Substitutions in an antibody Fv modelled against an iron-sulphur cluster biosynthesis protein

Target, from Thermoactinomycetaceae (possibly a single domain): MSIKIHIDDQAAEALLEKRPEESAALRLAVMNEGCGCGGDIWFEMNWDLPQVDDLQIEEAGVRIILDLKSQEYLEKELFLHYTPEKDAFSLKSRNQIYLHHIHL

Starting Fv: VH: EVQLVQSGAEVKKPGESLKISCKGSGYTFTSNDIGWVRQMPGKGLEWMGFIDPLTGWTNYAPSFQGQVTISADKSISTAYLQWSSLKASDTAMYYCARRNLKLKIGAYDSWGQGTLVTVSS VL: DIQMTQSPSSLSASVGDRVTITCRASQSISSYLAWYQQKPGKAPKLLIYAASSLQSGVPSRFSGSGSGTDFTLTISSLQPEDFATYYCQQFYSSPFTFGQGTKVEIK

Structure prediction before any mutation:
């Protein structure tokens, strides 16, 4: 049910600087094409406005939201990193990389 | 000037409902969260939760989840804290506060005057 | 949940004294800490945000320092109007918990 997201300090600083408006949150989403039964899925991370039924998390000053469906596809402990040289973010667990060097 | 003005003191009996209010002025109400803080008599400050008035998004401390409802009516710049069935242990001072996100990571830079809620048989 | 522990719980000091109050987080909160002053019967007032940044209108005798788990609020020369209870609060991770408070009494 609950997800812990570790955000390193430089990632938090970069996210807060890039936040398009004070009410925006960082949406973690599971996307699929065609079938929701485990066909092709991928992850996205982008700014969005919170919705009433979102799971809501605030860590290191960064607001993160997930719909109910998306949280079923994520592990319970995640790490959000920022690579300053590429101005890019990565999301991973101890077991896998969900997103590698995405731009916000 | 940023102001948060809360509704007046309440004297209630156990089992009664209550909705107290916090009206913001002097800033764009929907641009900042409104937090609620409890202070039981002679005790410290306890964070209860917040609402983003723009979207209605709420976040509760675990001990208050399901015990109170935080809501807002952005058309009148007002946030609310409500109980469906008060208990004697709800006797406390209740503050609303604005989280100013322009203060880097945020902080409660403006507070309401408090609403004293007394629940007794 | 992140527990915030303040020390001391209370202290007495004279006008002109240097007063230091500490706040310890149960895990690293970076610099995501605020300090508040509360006088009896009044709402809290923000003193320090982001661990060390002085809020507008707050006297410069107040300062904050620290990062990670250990934080201090310092009053460089205590004044009679500084009789109050002081609270820290973390904004690192919800729930945004407060310390239990430190009561400062003027001798």
């Amino acid at each position: 049910m609950s997800i812990k997201i570790h955000i390193d300090d430089q990632a938090a600083e970069a996210l807060l600087e890039k936040r398009p408006e004070e009410s925006a949150a960082l949406r973690l989403a599971v996307m699929n094409e065609g079938c929701g039964c485990g066909g092709d899925i991928w992850f996205e991370m982008n700014w969005d406005l919170p919705q009433v039924d979102d799971l809501q998390i605030e860590e290191a000053g960064v607001r993160i939201i997930l719909d109910l469906k998306s949280q079923e596809y994520l592990e319970k402990e995640l790490f959000l990193h920022y690579t300053p040289e590429k101005d890019a973010f990565s999301l991973k667990s101890r077991n896998q990389i969900y997103l590698h060097h995405i731009h916000l | 000037e940023v102001q948060l003005v809360q509704s007046g003191a309440e004297v209630k009996k156990p089992g009664e409902s209550l909705k107290i209010s916090c009206k913001g002025s002097g800033y764009t109400f929907t641009s900042n969260d409104i937090g609620w803080v409890r202070q039981m008599p002679g005790k410290g400050l306890e964070w209860m939760g917040f609402i983003d008035p723009l979207t209605g998004w709420t976040n509760y401390a675990p001990s208050f989840q399901g015990q109170v409802t935080i809501s807002a009516d952005k058309s009148i710049s007002t946030a609310y804290l409500q109980w469906s069935s008060l208990k004697a242990s709800d006797t406390a001072m209740y503050y609303c506060a604005r989280r100013n996100l322009k203060l880097k990571i945020g902080a409660y830079d403006s507070w309401g005057q408090g609403t004293l809620v007394t629940v007794s048989s | 949940d992140i527990q915030m522990t303040q020390s001391p719980s209370s202290l007495s000091a004279s006008v002109g004294d240097r007063v230091t109050i500490t706040c310890r987080a149960s895990q690293s909160i970076s610099s995501y800490l605020a300090w508040y002053q509360q006088k009896p019967g009044k709402a809290p007032k923000l003193l320090i945000y982001a661990a060390s940044s002085l809020q507008s209108g707050v006297p410069s005798r107040f300062s904050g320092s620290g990062s990670g788990t250990d934080f201090t609020l310092t009053i460089s020369s205590l004044q009679p109007e500084d009789f109050a209870t002081y609270y820290c609060q973390q904004f690192y991770s919800s729930p945004f918990t407060f310390g239990q408070g430190t009561k400062v009494e003027i001798k």

The site centered on an acidic strand running from Gln56 to Glu59, the following loop at Ala60 and Gly61, and Arg63, with Glu22 and Pro50 in neighboring loops. Numbering is sequential along each chain; antibody residues are marked VH or VL, and unmarked residues belong to the target. All structures and effects were obtained by computation rather than measured experimentally. Each trial was built on and compared with the current lead, initially the starting Fv.

Trial 1 combined VH D33S, VH L101F and VL Y92H. VH Asp33 had formed a salt bridge with Arg63, VH Leu101 had rested on Glu22, and VL Tyr92 had lain against Glu59 and Ala60. The set was predicted to weaken binding. No reliable pose emerged, so losing the salt bridge was only one possible cause.

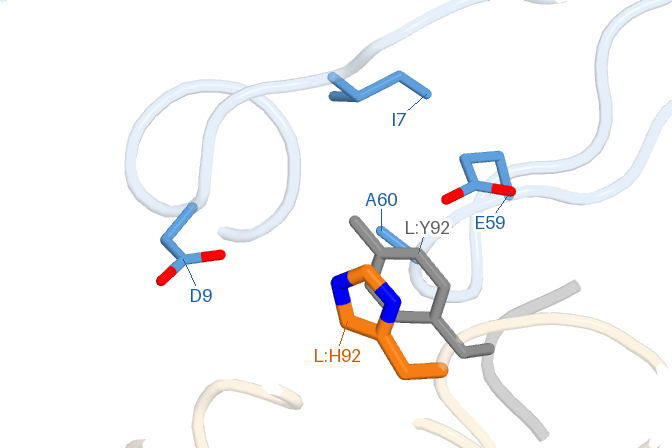
VL Y92H near Ile7, Asp9, Glu59 and Ala60, with the old side chain gray, the new one orange and target residues blue. Only one of the repeated predictions is pictured each time, with dashes for its possible hydrogen bonds; the discussion ignores those that don't recur across predictions.

Trial 2 introduced VH S31R, VL Y92R and VL F96Y. VH Ser31 had grazed Glu22, VL Tyr92 had covered Glu59 and Ala60, and VL Phe96 had leaned on Glu58. The calculation strongly favored this design, which became the current lead. In a shifted pose, VH Arg31 formed salt bridges with Glu21 and Glu22. VL Arg92 did likewise with Asp9 and Glu59, hydrogen-bonded to the Ile7 backbone and kept the main-chain bond to Ala60. The hydroxyl of VL Tyr96 reached Glu58, while VH Asp52 paired with Arg63 and VH Thr55 bonded to Gln56. Matching the acidic surface with cations and donors probably helped, although no substitution could be credited individually.

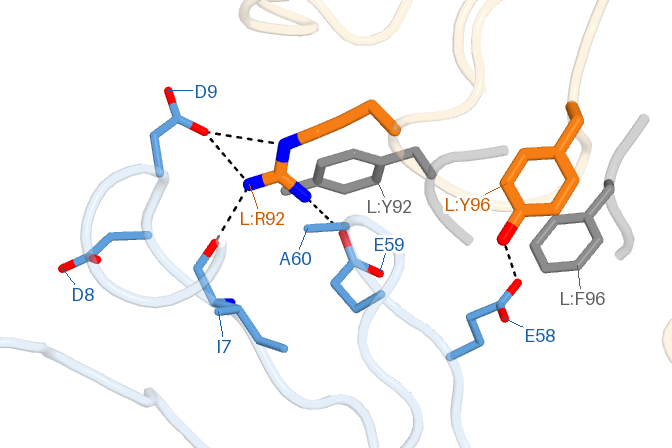
VL Y92R and F96Y with Ile7, Asp8, Asp9, Glu58, Glu59 and Ala60.

Trial 3 tested VH I105F in CDR-H3, where isoleucine had only brushed Leu16. It was predicted to improve binding and was carried forward. The ring packed against Glu13 and Leu16, suggesting that a larger nonpolar group bridged the gap to this helix.

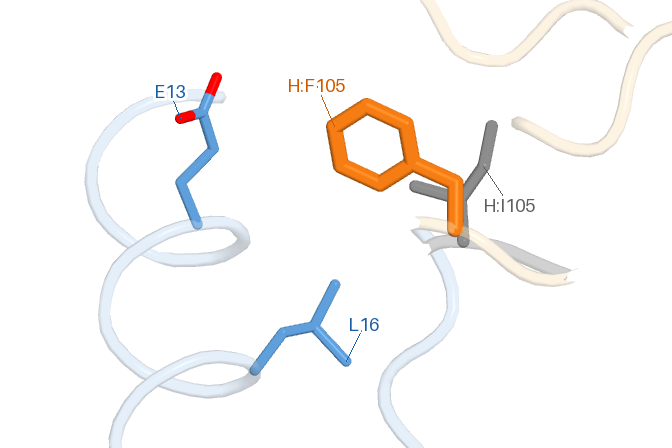
VH I105F beside Glu13 and Leu16.

In trial 4, VL S93F replaced a CDR-L3 serine that hydrogen-bonded to Glu59. The substitution was predicted to be deleterious. Phenylalanine lay against Glu59, but in this setting the packing apparently did not repay the lost bond.

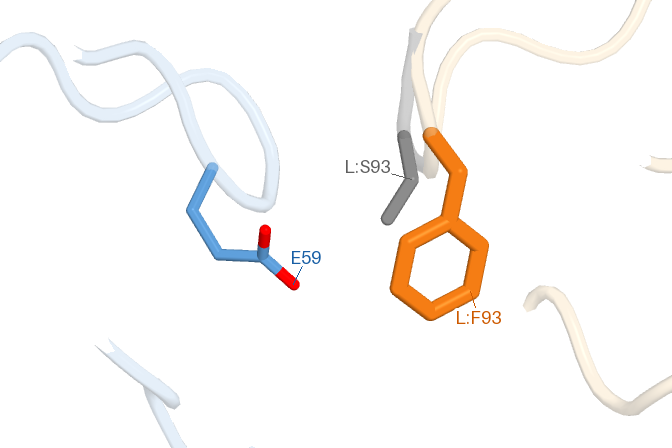
VL S93F beside Glu59.

Trial 5 paired VH L101R with VL F91Y, whose original residues had packed on Glu22 and skimmed Gly61, respectively. The pair was predicted to strengthen binding and entered the current lead. VH Arg101 hydrogen-bonded to the Glu22 backbone and packed against Glu22 and Arg63, despite the nearby positive charges of Arg19 and Arg63. VL Tyr91 made no persistent contact, which pointed tentatively to the arginine.

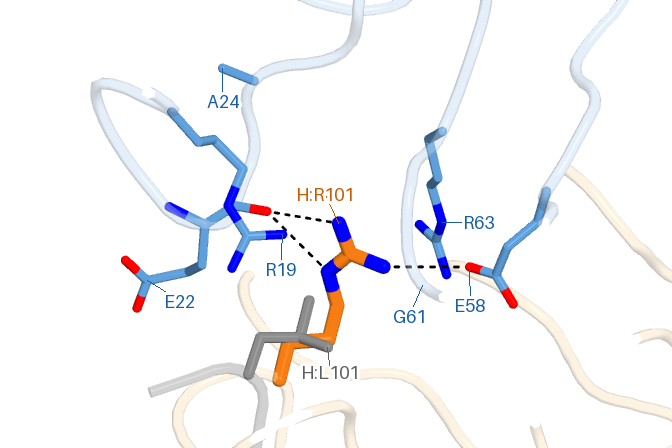
VH L101R among Arg19, Glu22, Ala24, Glu58, Gly61 and Arg63.

Trial 6 combined VH G106P, at a glycine without stable target contact, and VL S93F, at the serine bonded to Glu59. The calculation disfavored the pair. The proline stayed clear of the target and the phenylalanine rested on Glu59, while contacts from VH Thr55 to Gln56 and VH Phe105 to Leu16 disappeared. Proline may have constrained CDR-H3 enough to displace its aromatic neighbor.

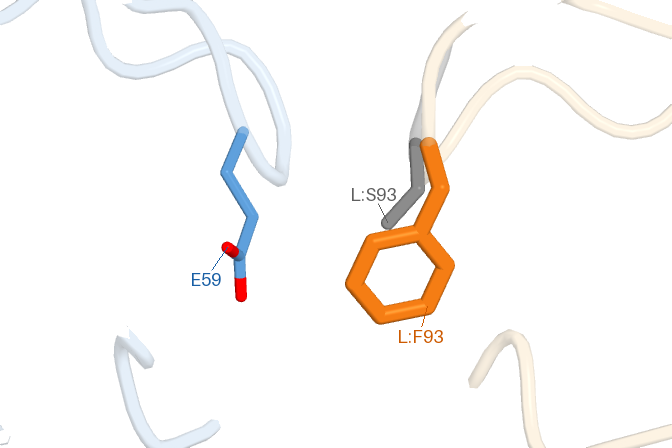
VL S93F next to Glu59.

Trial 7 made the single reversion VH R101L, removing the arginine that engaged Glu22 and Arg63. This was predicted to impair binding. Leucine made only glancing contact with Arg19 and Arg63, and VH Arg31 lost its salt bridge to Glu22. The reach and hydrogen bonding of arginine thus seemed to outweigh its charge repulsion.

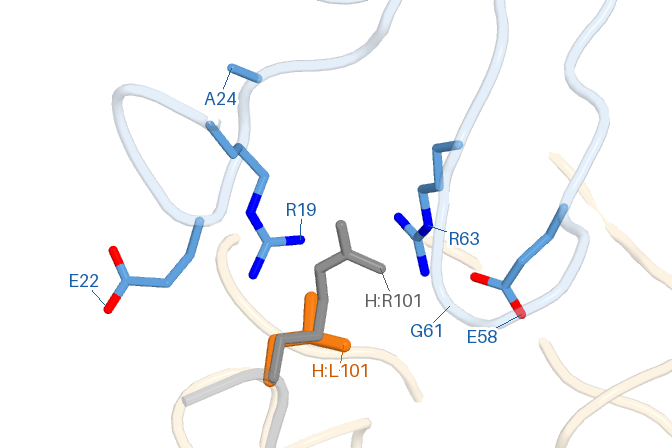
VH R101L with Arg19, Glu22, Ala24, Glu58, Gly61 and Arg63.

Trial 8 brought together VH R101L, VH G106P and VL Y32F. The arginine had engaged Glu22 and Arg63, the glycine had no regular partner, and the CDR-L1 tyrosine had bonded to the Ala60 backbone. The combination was predicted to be harmful. The leucine made marginal contacts, the proline no steady ones, and VL Phe32 packed on Ala60 and Gly61. New contacts from VH Lys104 to Leu16 and Glu17 apparently could not offset the missing backbone hydrogen bonds.

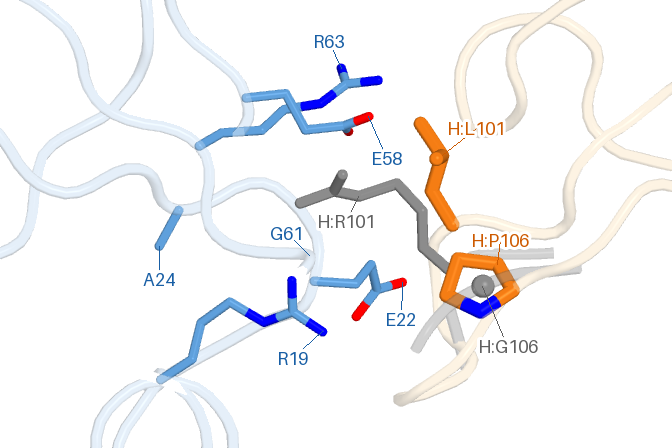
VH R101L and G106P near Arg19, Glu22, Ala24, Glu58, Gly61 and Arg63.

In trial 9, VH R99N replaced an arginine that paired with Glu58 while lying close to Arg63. Binding was predicted to weaken. The shorter, neutral asparagine made no lasting contact, implying that the salt bridge was worth the neighboring like charge.

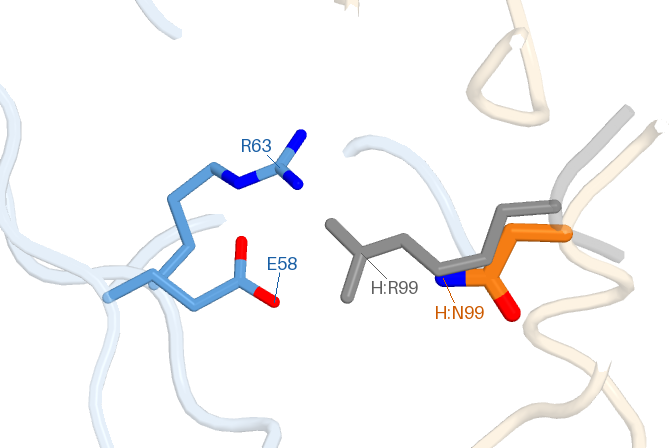
VH R99N near Glu58 and Arg63.

Trial 10 joined VH R101L and VL S93F, replacing hydrogen-bond partners of the Glu22 backbone and Glu59. The pair was predicted to be highly deleterious. The leucine packed on Glu22 and bonded to Arg19 through the main chain, and the phenylalanine lay on Glu59. Each substitution had been disfavored alone, and their costs probably accumulated.

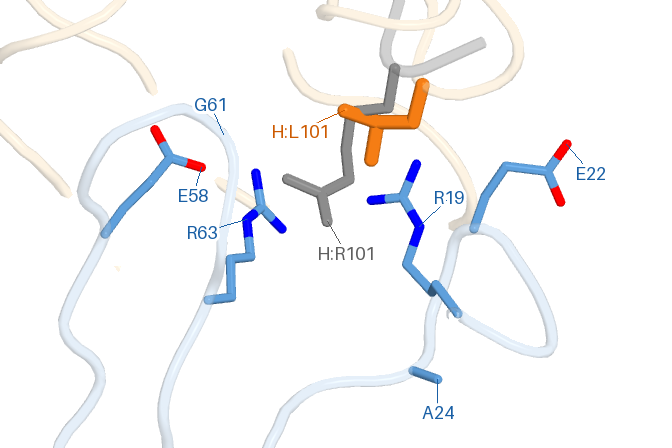
VH R101L amid Arg19, Glu22, Ala24, Glu58, Gly61 and Arg63.

Trial 11 comprised VH D33Y, VL S30R and VL Y96R. The aspartate had paired with Arg63 near Glu58, the serine had grazed Asp9, and the tyrosine had bonded to Glu58. The calculation strongly disfavored the set and gave no trustworthy pose. As in trial 1, VH Asp33 had been replaced, which suggested a role for it without isolating one.

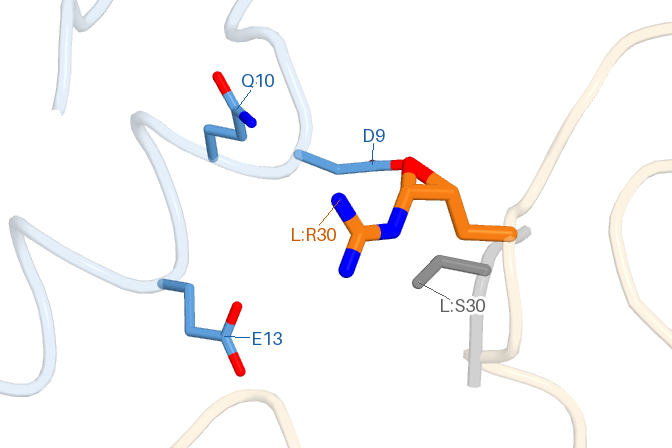
VL S30R near Asp9, Gln10 and Glu13.

Trial 12 combined VH G106P and VL Y91F, at positions lacking steady target contacts. The pair was predicted to be neutral and was not retained. The proline just reached Gly61 and the phenylalanine remained unengaged, consistent with a largely unaltered interface.

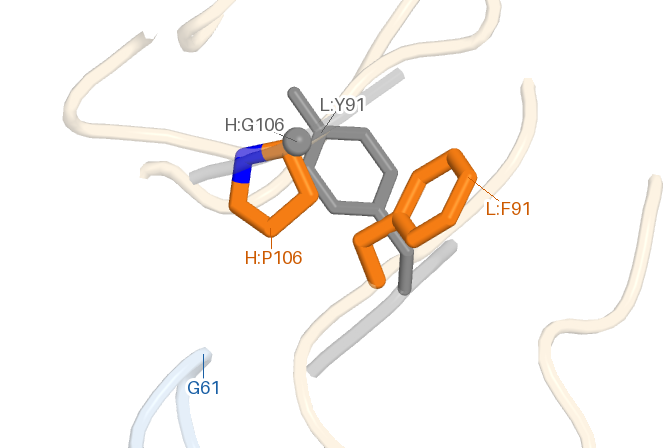
VH G106P and VL Y91F near Gly61.

Trial 13 introduced VH R99K, VH F105L and VL S30L, whose original residues had paired with Glu58, packed on Leu16 and brushed Asp9, respectively. Binding was predicted to be severely impaired. VH Lys99 and VH Leu105 scarcely reached those partners, and VL Arg92 lost its salt bridge to Glu59. VL Leu30 packed on Asp9, VH Trp57 bonded to the Gln56 backbone and VH Lys104 engaged Leu16 and Glu17, but these gains seemed insufficient to replace what the larger side chains had provided.

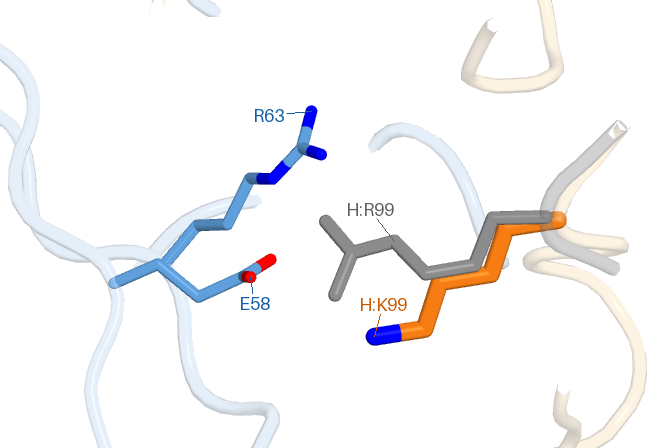
VH R99K with Glu58 and Arg63.

In trial 14, VL Y32F and VL S93F removed hydroxyls bonded to the Ala60 backbone and Glu59. The pair was predicted to weaken binding. The rings packed on those same residues and VH Asp52 settled against Arg63, but the lost hydrogen bonds probably mattered more.

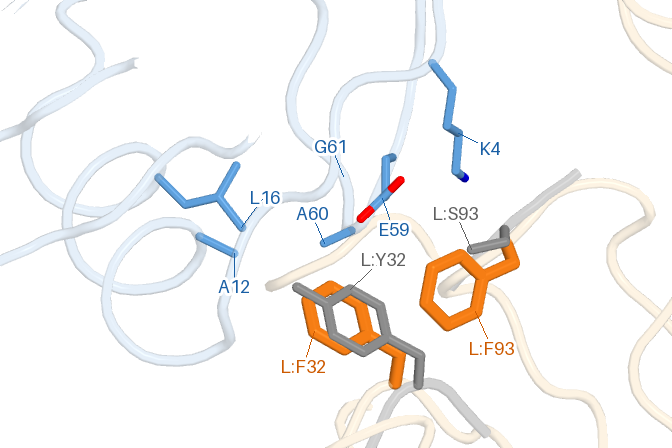
VL Y32F and S93F with Lys4, Ala12, Leu16, Glu59, Ala60 and Gly61.

Trial 15 paired VL Y91F, at a tyrosine without steady contact, with VL S93F, at the serine bonded to Glu59. This was predicted to be beneficial, and the design became the current lead. VL Phe91 skimmed Gly61, VL Phe93 packed on Glu59, and VH Lys102 gained a salt bridge to Glu22. That bridge may have contributed, but the contacts did not explain why VL S93F fared differently here.

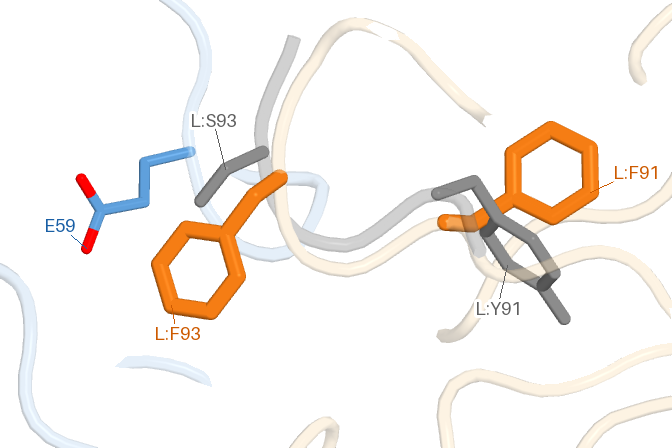
VL S93F and Y91F near Glu59.

Trial 16 combined VH F50L and VH K104D. The phenylalanine had lightly touched Glu58 and Arg63, and the lysine had no stable partner. The pair was predicted to be harmful. Neither replacement gained contacts, while VH Trp57 lost its packing on Ile57 and VH Phe105 on Leu16. Reduced support for neighboring residues, or added negative charge near an acidic surface, may have been responsible.

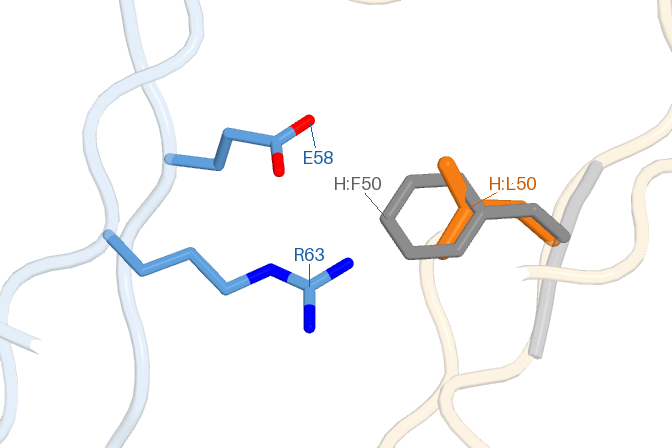
VH F50L near Glu58 and Arg63.

Trial 17 tested VH G106P alone, at the glycine that made no steady contact. It was predicted to impair binding. Proline grazed Gly61 and VH Phe50 packed on Arg63, but VH Phe105 lost Leu16 and VH Thr55 lost Gln51. Loop restriction was again plausible, although the neutral trial 12 indicated that any cost depended on context.

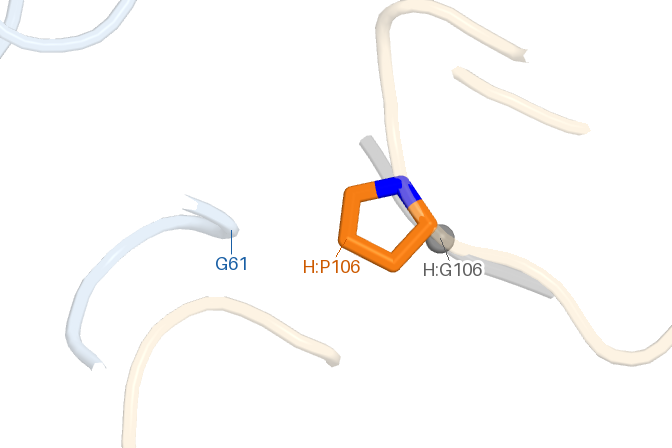
VH G106P beside Gly61.

Trial 18 introduced VH R99F, VL Y32L and VL Y96V, replacing the salt bridge and hydrogen bond to Glu58 and the hydrogen bond to Ala60. Binding was predicted to weaken greatly. The Fv moved, placing VH Phe99 on Gln96, VL Val96 on Asn95 and VL Leu32 loosely near Glu72 and Glu75, while contacts with Gln51, Gln56 and Ile57 were lost. The replaced polar groups had probably helped fix the pose together.

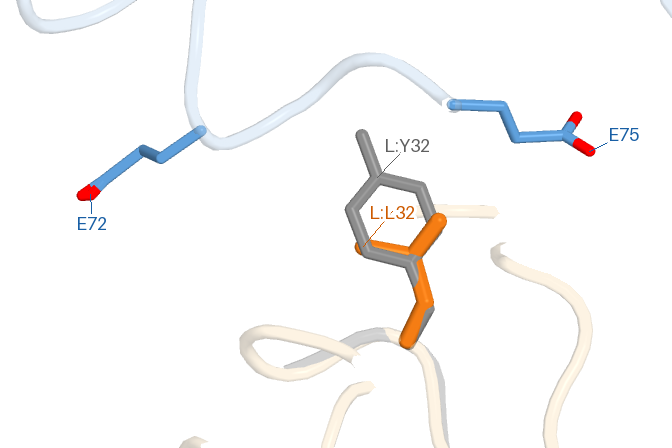
VL Y32L near Glu72 and Glu75, with the previous Fv superimposed on the new pose.

The best design came from trial 15 and carried VH S31R, L101R and I105F with VL Y92R, S93F and F96Y. It had a confidently modelled interface and was predicted to bind far better than the starting Fv.

Final Fv: VH: EVQLVQSGAEVKKPGESLKISCKGSGYTFTRNDIGWVRQMPGKGLEWMGFIDPLTGWTNYAPSFQGQVTISADKSISTAYLQWSSLKASDTAMYYCARRNRKLKFGAYDSWGQGTLVTVSS VL: DIQMTQSPSSLSASVGDRVTITCRASQSISSYLAWYQQKPGKAPKLLIYAASSLQSGVPSRFSGSGSGTDFTLTISSLQPEDFATYYCQQFRFSPYTFGQGTKVEIK

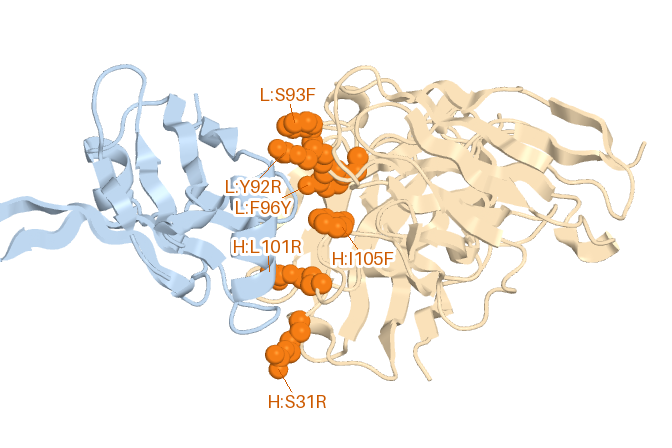
The final complex, with the target pale blue, the Fv pale orange and side chains differing from the start shown as orange spheres.

Overall, the predictions favored long cationic side chains facing the target's acidic groups: VH Arg31 at Glu21 and Glu22, VH Arg99 at Glu58, and VL Arg92 at Asp9 and Glu59, together with VH Arg101 at the Glu22 backbone. Arg63 was met by the carboxylates of VH Asp33 and VH Asp52, and Glu58 and the Ala60 backbone by the hydroxyls of VL Tyr96 and VL Tyr32. Aromatic packing came from VH Trp57 along the Gln56 strand and VH Phe105 on Leu16. Single substitutions gave the clearest support for arginine at VH 99 and 101 and phenylalanine at VH 105, whereas phenylalanine at VL 93 was favored in only one combination. The predictions argued against shortening these side chains, placing proline at VH 106, or replacing several polar contacts with nonpolar ones at once.